Sequence variants of a minibinder against a DUF4265 domain-containing protein

The target was a DUF4265 domain-containing protein from Gammaproteobacteria: MNELKEVEVFAGLRPDGEPVAEKMQVKVLGDGEYELVRSPCFVKGLASGDAIKFDEADNSFEITKHSGNLCIRVIARESLSLLAQDLTPLIEQLGGSLDFETPRMLVFSIHVSCGFKEIEAILNDHIDEASGSIWFYGNVYDPQDGVTPLNWWLPILQEK

The starting binder had 77 residues in three helices with connecting loops: SKITVLSYESIDKLAGIIFNLFEKAVEKIGREKFYQVSEEEDELQPGPSNPLVVARYNALVDALLPTAKGILNKLEQ

A model of the two together, with the target as the first chain:
């Protein structure tokens, strides 16, 4: 029914121009479409639950449907273990999830309907660069300029 | 095709390298200047609506990623 597969999704270039990929687990939807089961660490523009068409020739993708999830990334100088302990229950209380964890990287998913202001208040309460960690979105801004909001959430938020 | 796939360990190392490069860049710019924001709010938009702070933050993270990957490659050879 929901067959699982791994795809290698383009995640950027090294300075020598050689491409790197991030391995993503996906559900097979049929007709060349897949659904992400977690938000990526470095691939831009995607979050858990998004549907994509995937091109194996260049490891690129096209988003066919946004899930509504935000991809939230946290990185740190040394360790995020205590931060993950504090943040994960708060995110889960809002229906989100911790999708990936290493000592210095966390990836959370949380639906945009929870509201940018509430989500960011929680994150900013716990994450502080002076304390050794920062956070940023993976799928909110245009990957080419890094600053223009993609606004895919507007129909979702304005519907109710 | 011959594409390098990031391992768990590489992801973790990249995160640490990117953080350290980010911190150094913020020190160079000055924290007060780097984090300067406008007070305009729009609940349908992410974060503070000051494009200069957003641009500096995102551009710094994005520009540092290829450099961090280069450093990691040298260390792994």
């Amino acid at each position: 029914m929901n067959e699982l597969k791994e795809v290698e999704v383009f995640a950027g270039l090294r300075p020598d121009g050689e491409p790197v990929a991030e391995k993503m687990q996906v559900k097979v939807l049929g007709d060349g479409e897949y659904e992400l089961v977690r938000s990526p660490c470095f691939v831009k523009g995607l979050a858990s639950g998004d549907a994509i068409k995937f091109d194996e020739a260049d490891n690129s993708f096209e988003i066919t449907k946004h899930s509504g999830n935000l991809c939230i990334r946290v990185i740190a100088r040394e360790s995020l273990s205590l931060l993950a302990q504090d943040l994960t229950p708060l995110i889960e209380q809002l229906g989100g999830s911790l999708d990936f964890e290493t000592p210095r990287m966390l990836v959370f998913s949380i639906h945009v309907s929870c509201g940018f202001k509430e989500i960011e208040a929680i994150l900013n309460d716990h994450i502080d660069e002076a304390s050794g960690s920062i956070w940023f979105y993976g799928n909110v801004y245009d990957p080419q300029d890094g600053v223009t909001p993609l606004n895919w959430w507007l129909p979702i938020l304005q519907e109710k | 095709s011959k594409i390098t796939v990031l391992s768990y360990e590489s992801i973790d190392k990249l995160a640490g390298i990117i953080f350290n490069l980010f911190e150094k860049a913020v020190e160079k710019i000055g924290r007060e200047k780097f984090y300067q924001v406008s007070e305009e709010e729009d609940e349908l938009q992410p974060g503070p609506s000051n494009p200069l702070v957003v641009a500096r933050y995102n551009a710094l993270v994005d520009a540092l990623l290829p450099t961090a990957k280069g450093i990691l490659n040298k260390l792994e050879q």

The site was broad. The binder's N-terminal segment paired with the target strand at A21, and helix 1 lay across target F42, I75 and F100 to M105. The loop after helix 2 reached target F116, E120 and W153, and helix 3 ran from target Y141 toward R14. All structures and binding effects here came from a prediction model's assessment of the interface, not from experiments. Each variant was compared with the parent, the best design up to that point.

L65A shortened a helix 3 leucine that rested on target F42. It was predicted to be tolerated, and the parent stayed. The alanine had no consistent partner, so that contact was probably dispensable.

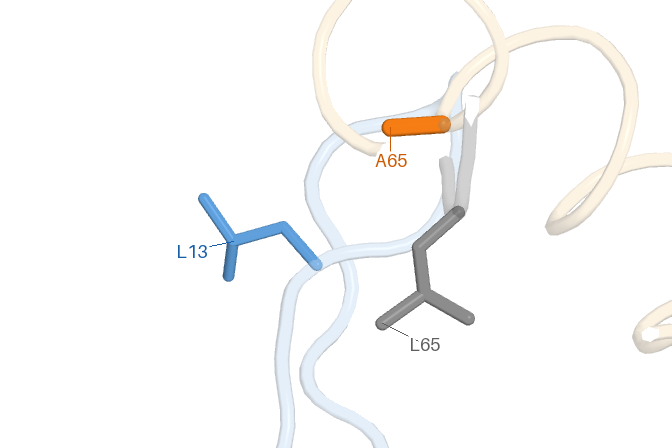
L65A near target L13, with the old binder overlaid on the new pose, the old side chain gray, the new one orange and the target blue. These views use one predicted model apiece and draw its polar contacts as dashes; a bond that most other predictions lack is treated as absent in the text.

K69L replaced a helix 3 lysine that touched target V20 and hydrogen-bonded to the A11 backbone. It came out far ahead in the prediction and became the parent. The leucine nestled against target G12, L13, R14 and V20, suggesting that this patch suits a nonpolar side chain better than a charge that is costly to bury. Elsewhere, binder P46 took over from L44 against target W153, L154 and L157.

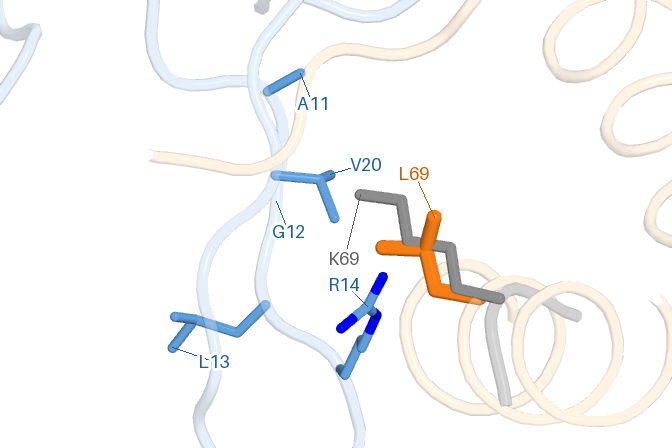
K69L with target A11, G12, L13, R14 and V20.

I3M changed an N-terminal residue lying against target P19, V20, A21 and N59. The prediction was essentially unchanged. Methionine reached target F10 but left V20, plausibly an even trade of nonpolar contacts.

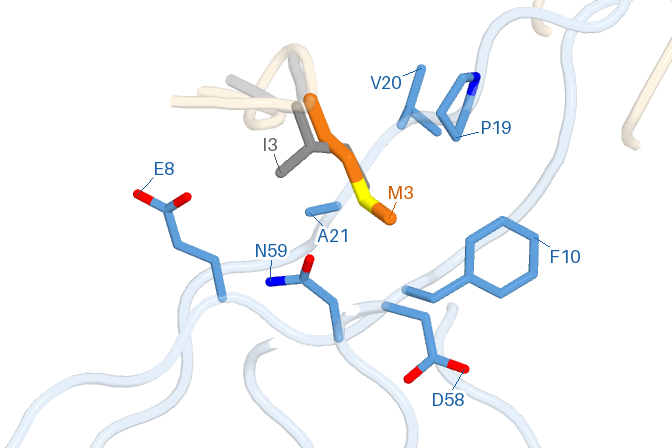
I3M with target F10, P19, V20, A21 and N59.

I18V+E43D trimmed a helix 1 isoleucine touching target F42 and I75, plus a loop glutamate with no regular partner. The pair was predicted to be tolerated. Valine kept only target I75, and the aspartate stayed free. Binder I11 also left target F42, but binder L65 moved onto it, perhaps compensating.

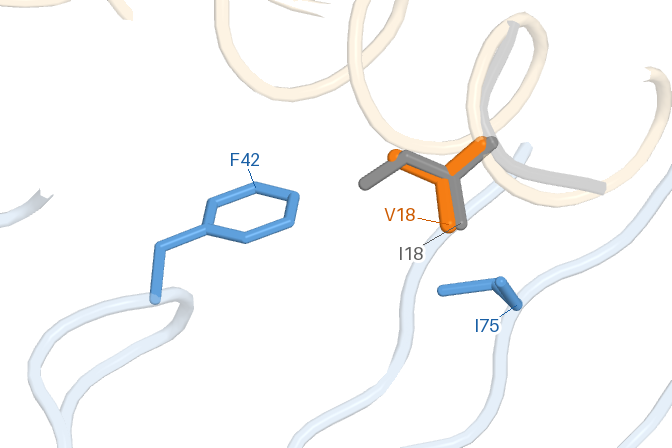
I18V with target F42 and I75.

L6M+I18M altered the same isoleucine and a leucine that touched target V20 and paired with the A21 backbone. This variant came out level in the prediction. Binder M6 kept both interactions and added target E22 and F42, while binder M18 only grazed its neighbors. A gain may have offset a loss, or neither mattered much.

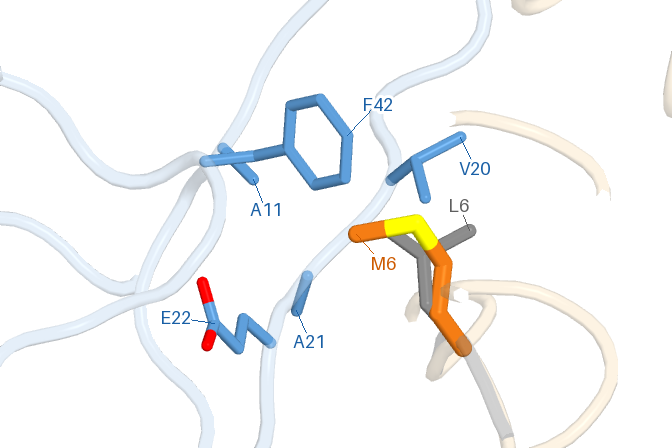
L6M with target V20, A21, E22 and F42.

D12N+P48R changed a helix 1 aspartate that hydrogen-bonded to target T102 and formed a salt bridge with R104, plus a loop proline seated against target F116, V140, Y141 and W153. Together they were predicted to be tolerated. Asparagine kept the hydrogen bonding without the salt bridge, and arginine merely brushed target N124. Neither the charge nor the proline appeared essential.

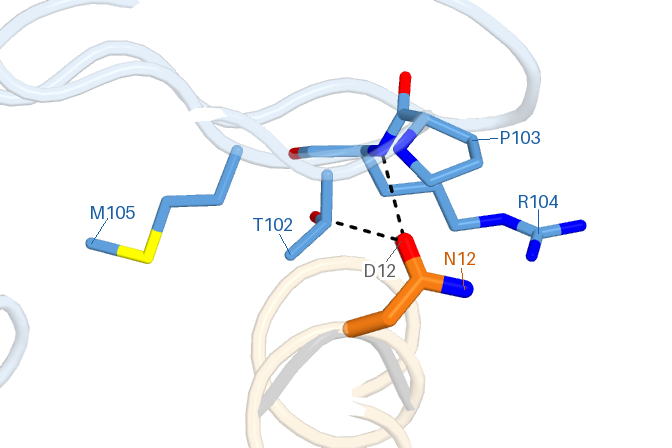
D12N with target T102, P103, R104 and M105.

D42E lengthened a loop residue that had no lasting contact with the target. Predicted binding stayed about the same. Glutamate found no partner either, as would be expected of a position facing solvent.

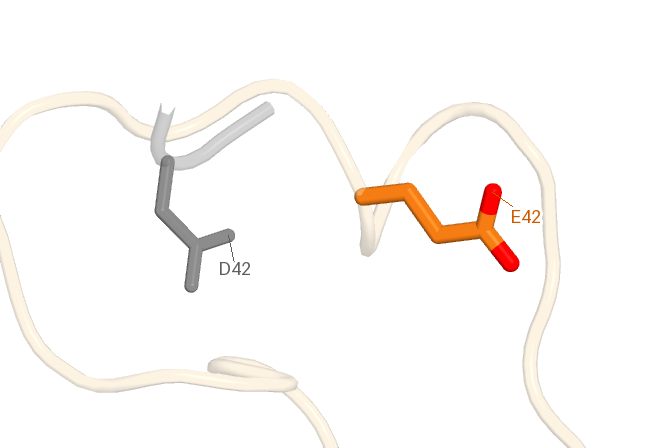
D42E, with the old binder overlaid on the new pose and no target residue close enough to draw.

P48L+A55W replaced the proline in the target's aromatic patch and a helix 3 alanine touching target Y141 and V147. The variant tied with the parent in the prediction. Leucine retained target F116 and Y141, while tryptophan met the same residues as alanine, so its bulk apparently added little.

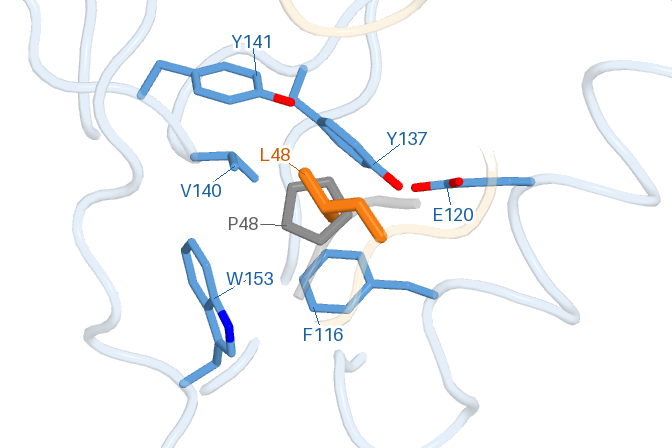
P48L with target F116, V140, Y141 and W153.

L14M+N73E edited a helix 1 leucine on target F42 and a helix 3 asparagine hydrogen-bonded to target R14. The combination was predicted to be tolerated. Methionine stayed on F42. Glutamate formed a salt bridge with R14 but sat near target D16, whose like charge may have canceled the benefit.

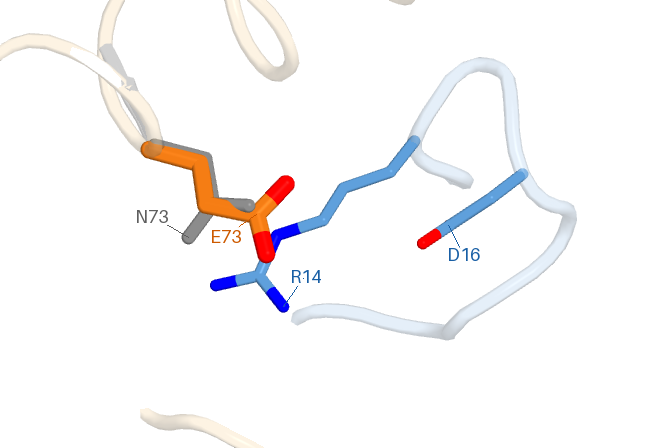
N73E with target R14 and D16.

A15G removed a helix 1 methyl group tucked against target I75, R104 and M105. It came out about even in the prediction. Glycine made only glancing contacts, but binder I11 reached target M105 and binder L65 reached target F42, possibly making up the difference.

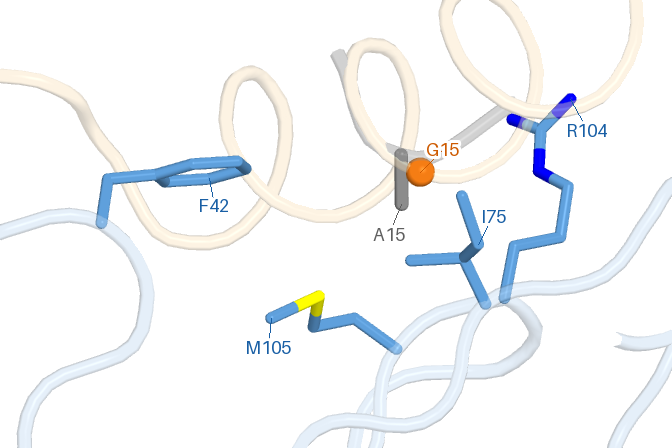
A15G with target F42, I75, R104 and M105.

R31N+L69D replaced a helix 2 arginine salt-bridged to target E129 and the leucine lying on target G12, L13, R14 and V20. This was predicted to be severely damaging, and the parent was kept. Asparagine lost the salt bridge, and aspartate gave up the leucine's packing for an ion pair with R14. Putting a charge back at binder position 69 was a likely cause, given K69L, but the two edits were not separated.

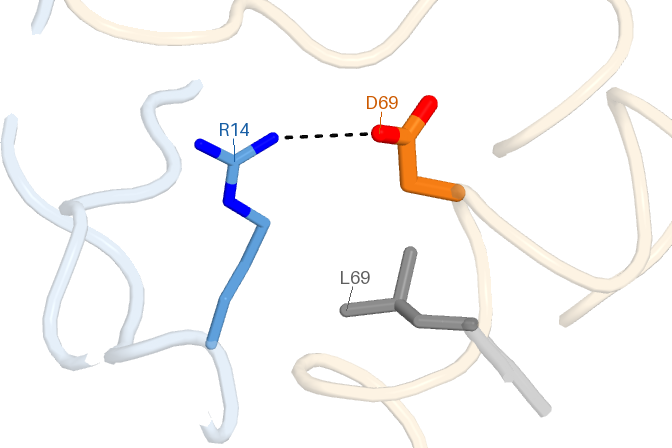
L69D with target R14, the old binder overlaid on the new pose.

K13I changed a helix 1 lysine that only skimmed target R104. It was predicted to be neutral. Isoleucine was just as peripheral, which probably explained the indifference.

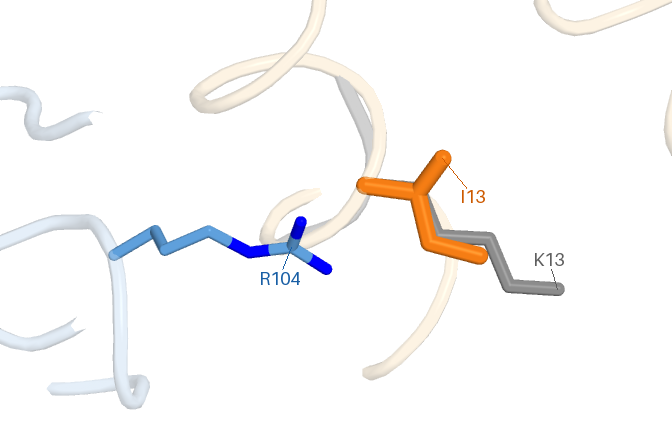
K13I with target R104.

D12W+K13W replaced that lysine and the aspartate bonded to target T102 and R104. The two tryptophans were predicted to be tolerated. Binder W12 lay against target T102, P103 and R104 without the polar bonds, and binder W13 made no stable contact. The large ring's packing may have substituted for those bonds.

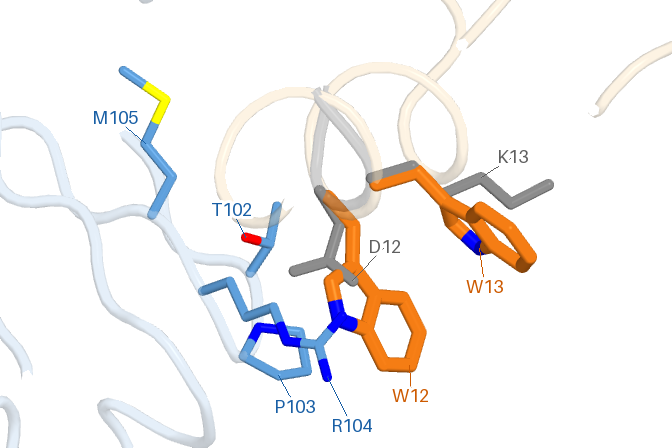
D12W+K13W with target T102, P103, R104 and M105.

F22M swapped out a helix 1 ring resting on target E129 and I134. The prediction hardly moved. Methionine covered the same residues, suggesting that an aromatic ring was not required.

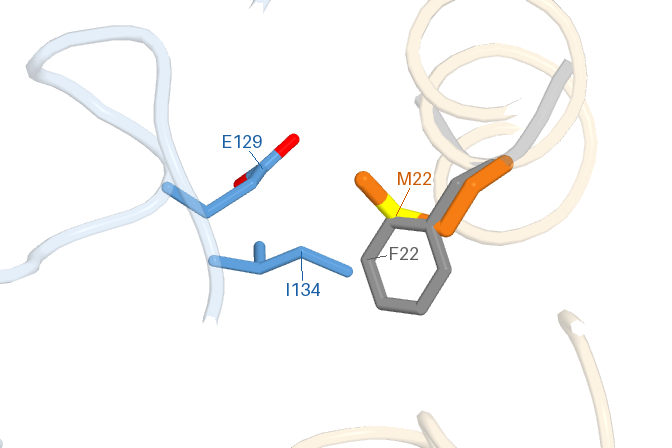
F22M with target E129 and I134.

P48G+Y57R removed the proline on target F116, V140, Y141 and W153, along with a helix 3 tyrosine touching target I134. The pair was predicted to be advantageous and joined K69L in the parent. The glycine backbone hydrogen-bonded to target E120, while arginine lay along target I134 and W135 and bonded to the W135 backbone. The loop also shifted: binder E41 formed a salt bridge with target K117, and binder L44 replaced P46 in bonding to target W153. A more flexible loop, the arginine's reach or both could have been responsible.

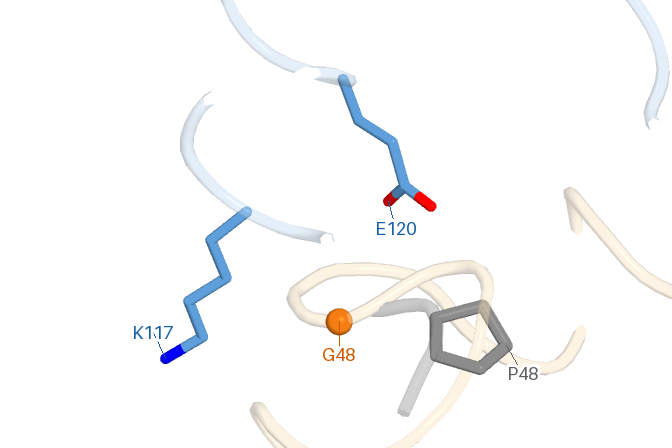
P48G with target K117 and E120, the old binder overlaid on the new pose.

V54T+N73K changed a helix 3 valine against target W135, Y137 and Y141, and the asparagine bonded to target R14. It came out level with the new parent in the prediction and was not kept. Threonine retained only target Y137. Lysine formed salt bridges with target D16 and E18 but sat near the positive R14, so gains and losses may have balanced.

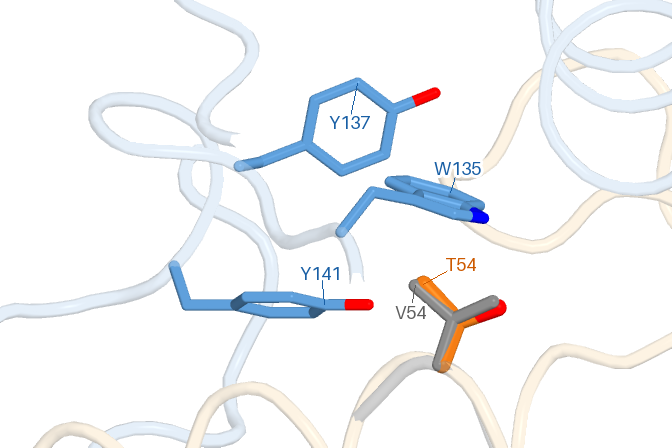
V54T with target W135, Y137 and Y141.

The best design carried P48G+Y57R+K69L and came out far ahead of the start in the prediction, with a confidently modeled interface: SKITVLSYESIDKLAGIIFNLFEKAVEKIGREKFYQVSEEEDELQPGGSNPLVVARRNALVDALLPTALGILNKLEQ

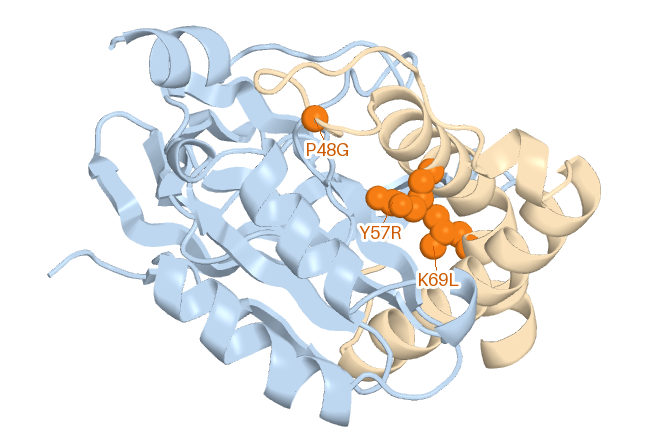
The final complex, with the target pale blue, the binder pale orange and the changes P48G, Y57R and K69L as orange spheres.

For this target, the predictions most clearly favored a nonpolar side chain, leucine, at binder position 69, against target G12 to R14 and V20. They also favored glycine at binder position 48 together with arginine at 57, hydrogen-bonding to target E120 and the W135 backbone. The rest of the modeled interface included backbone pairing of binder T4 and L6 with target A21, and hydrophobic binder Y8, I11 and F19 across target F100, F42, I75 and I134. Binder L44 and P46 covered the area around target W153. Of these, only L6 was varied, so the others' importance was inferred from contacts alone.

The predictions allowed methionine at binder positions 3, 6, 14, 18 and 22, and quite different side chains at 12 and 13. Variants with either charge at binder position 73, where the target mixes positive and negative residues, brought no predicted gain. What the predictions argued against was a charge at binder position 69, particularly aspartate combined with loss of the salt bridge from binder R31 to target E129.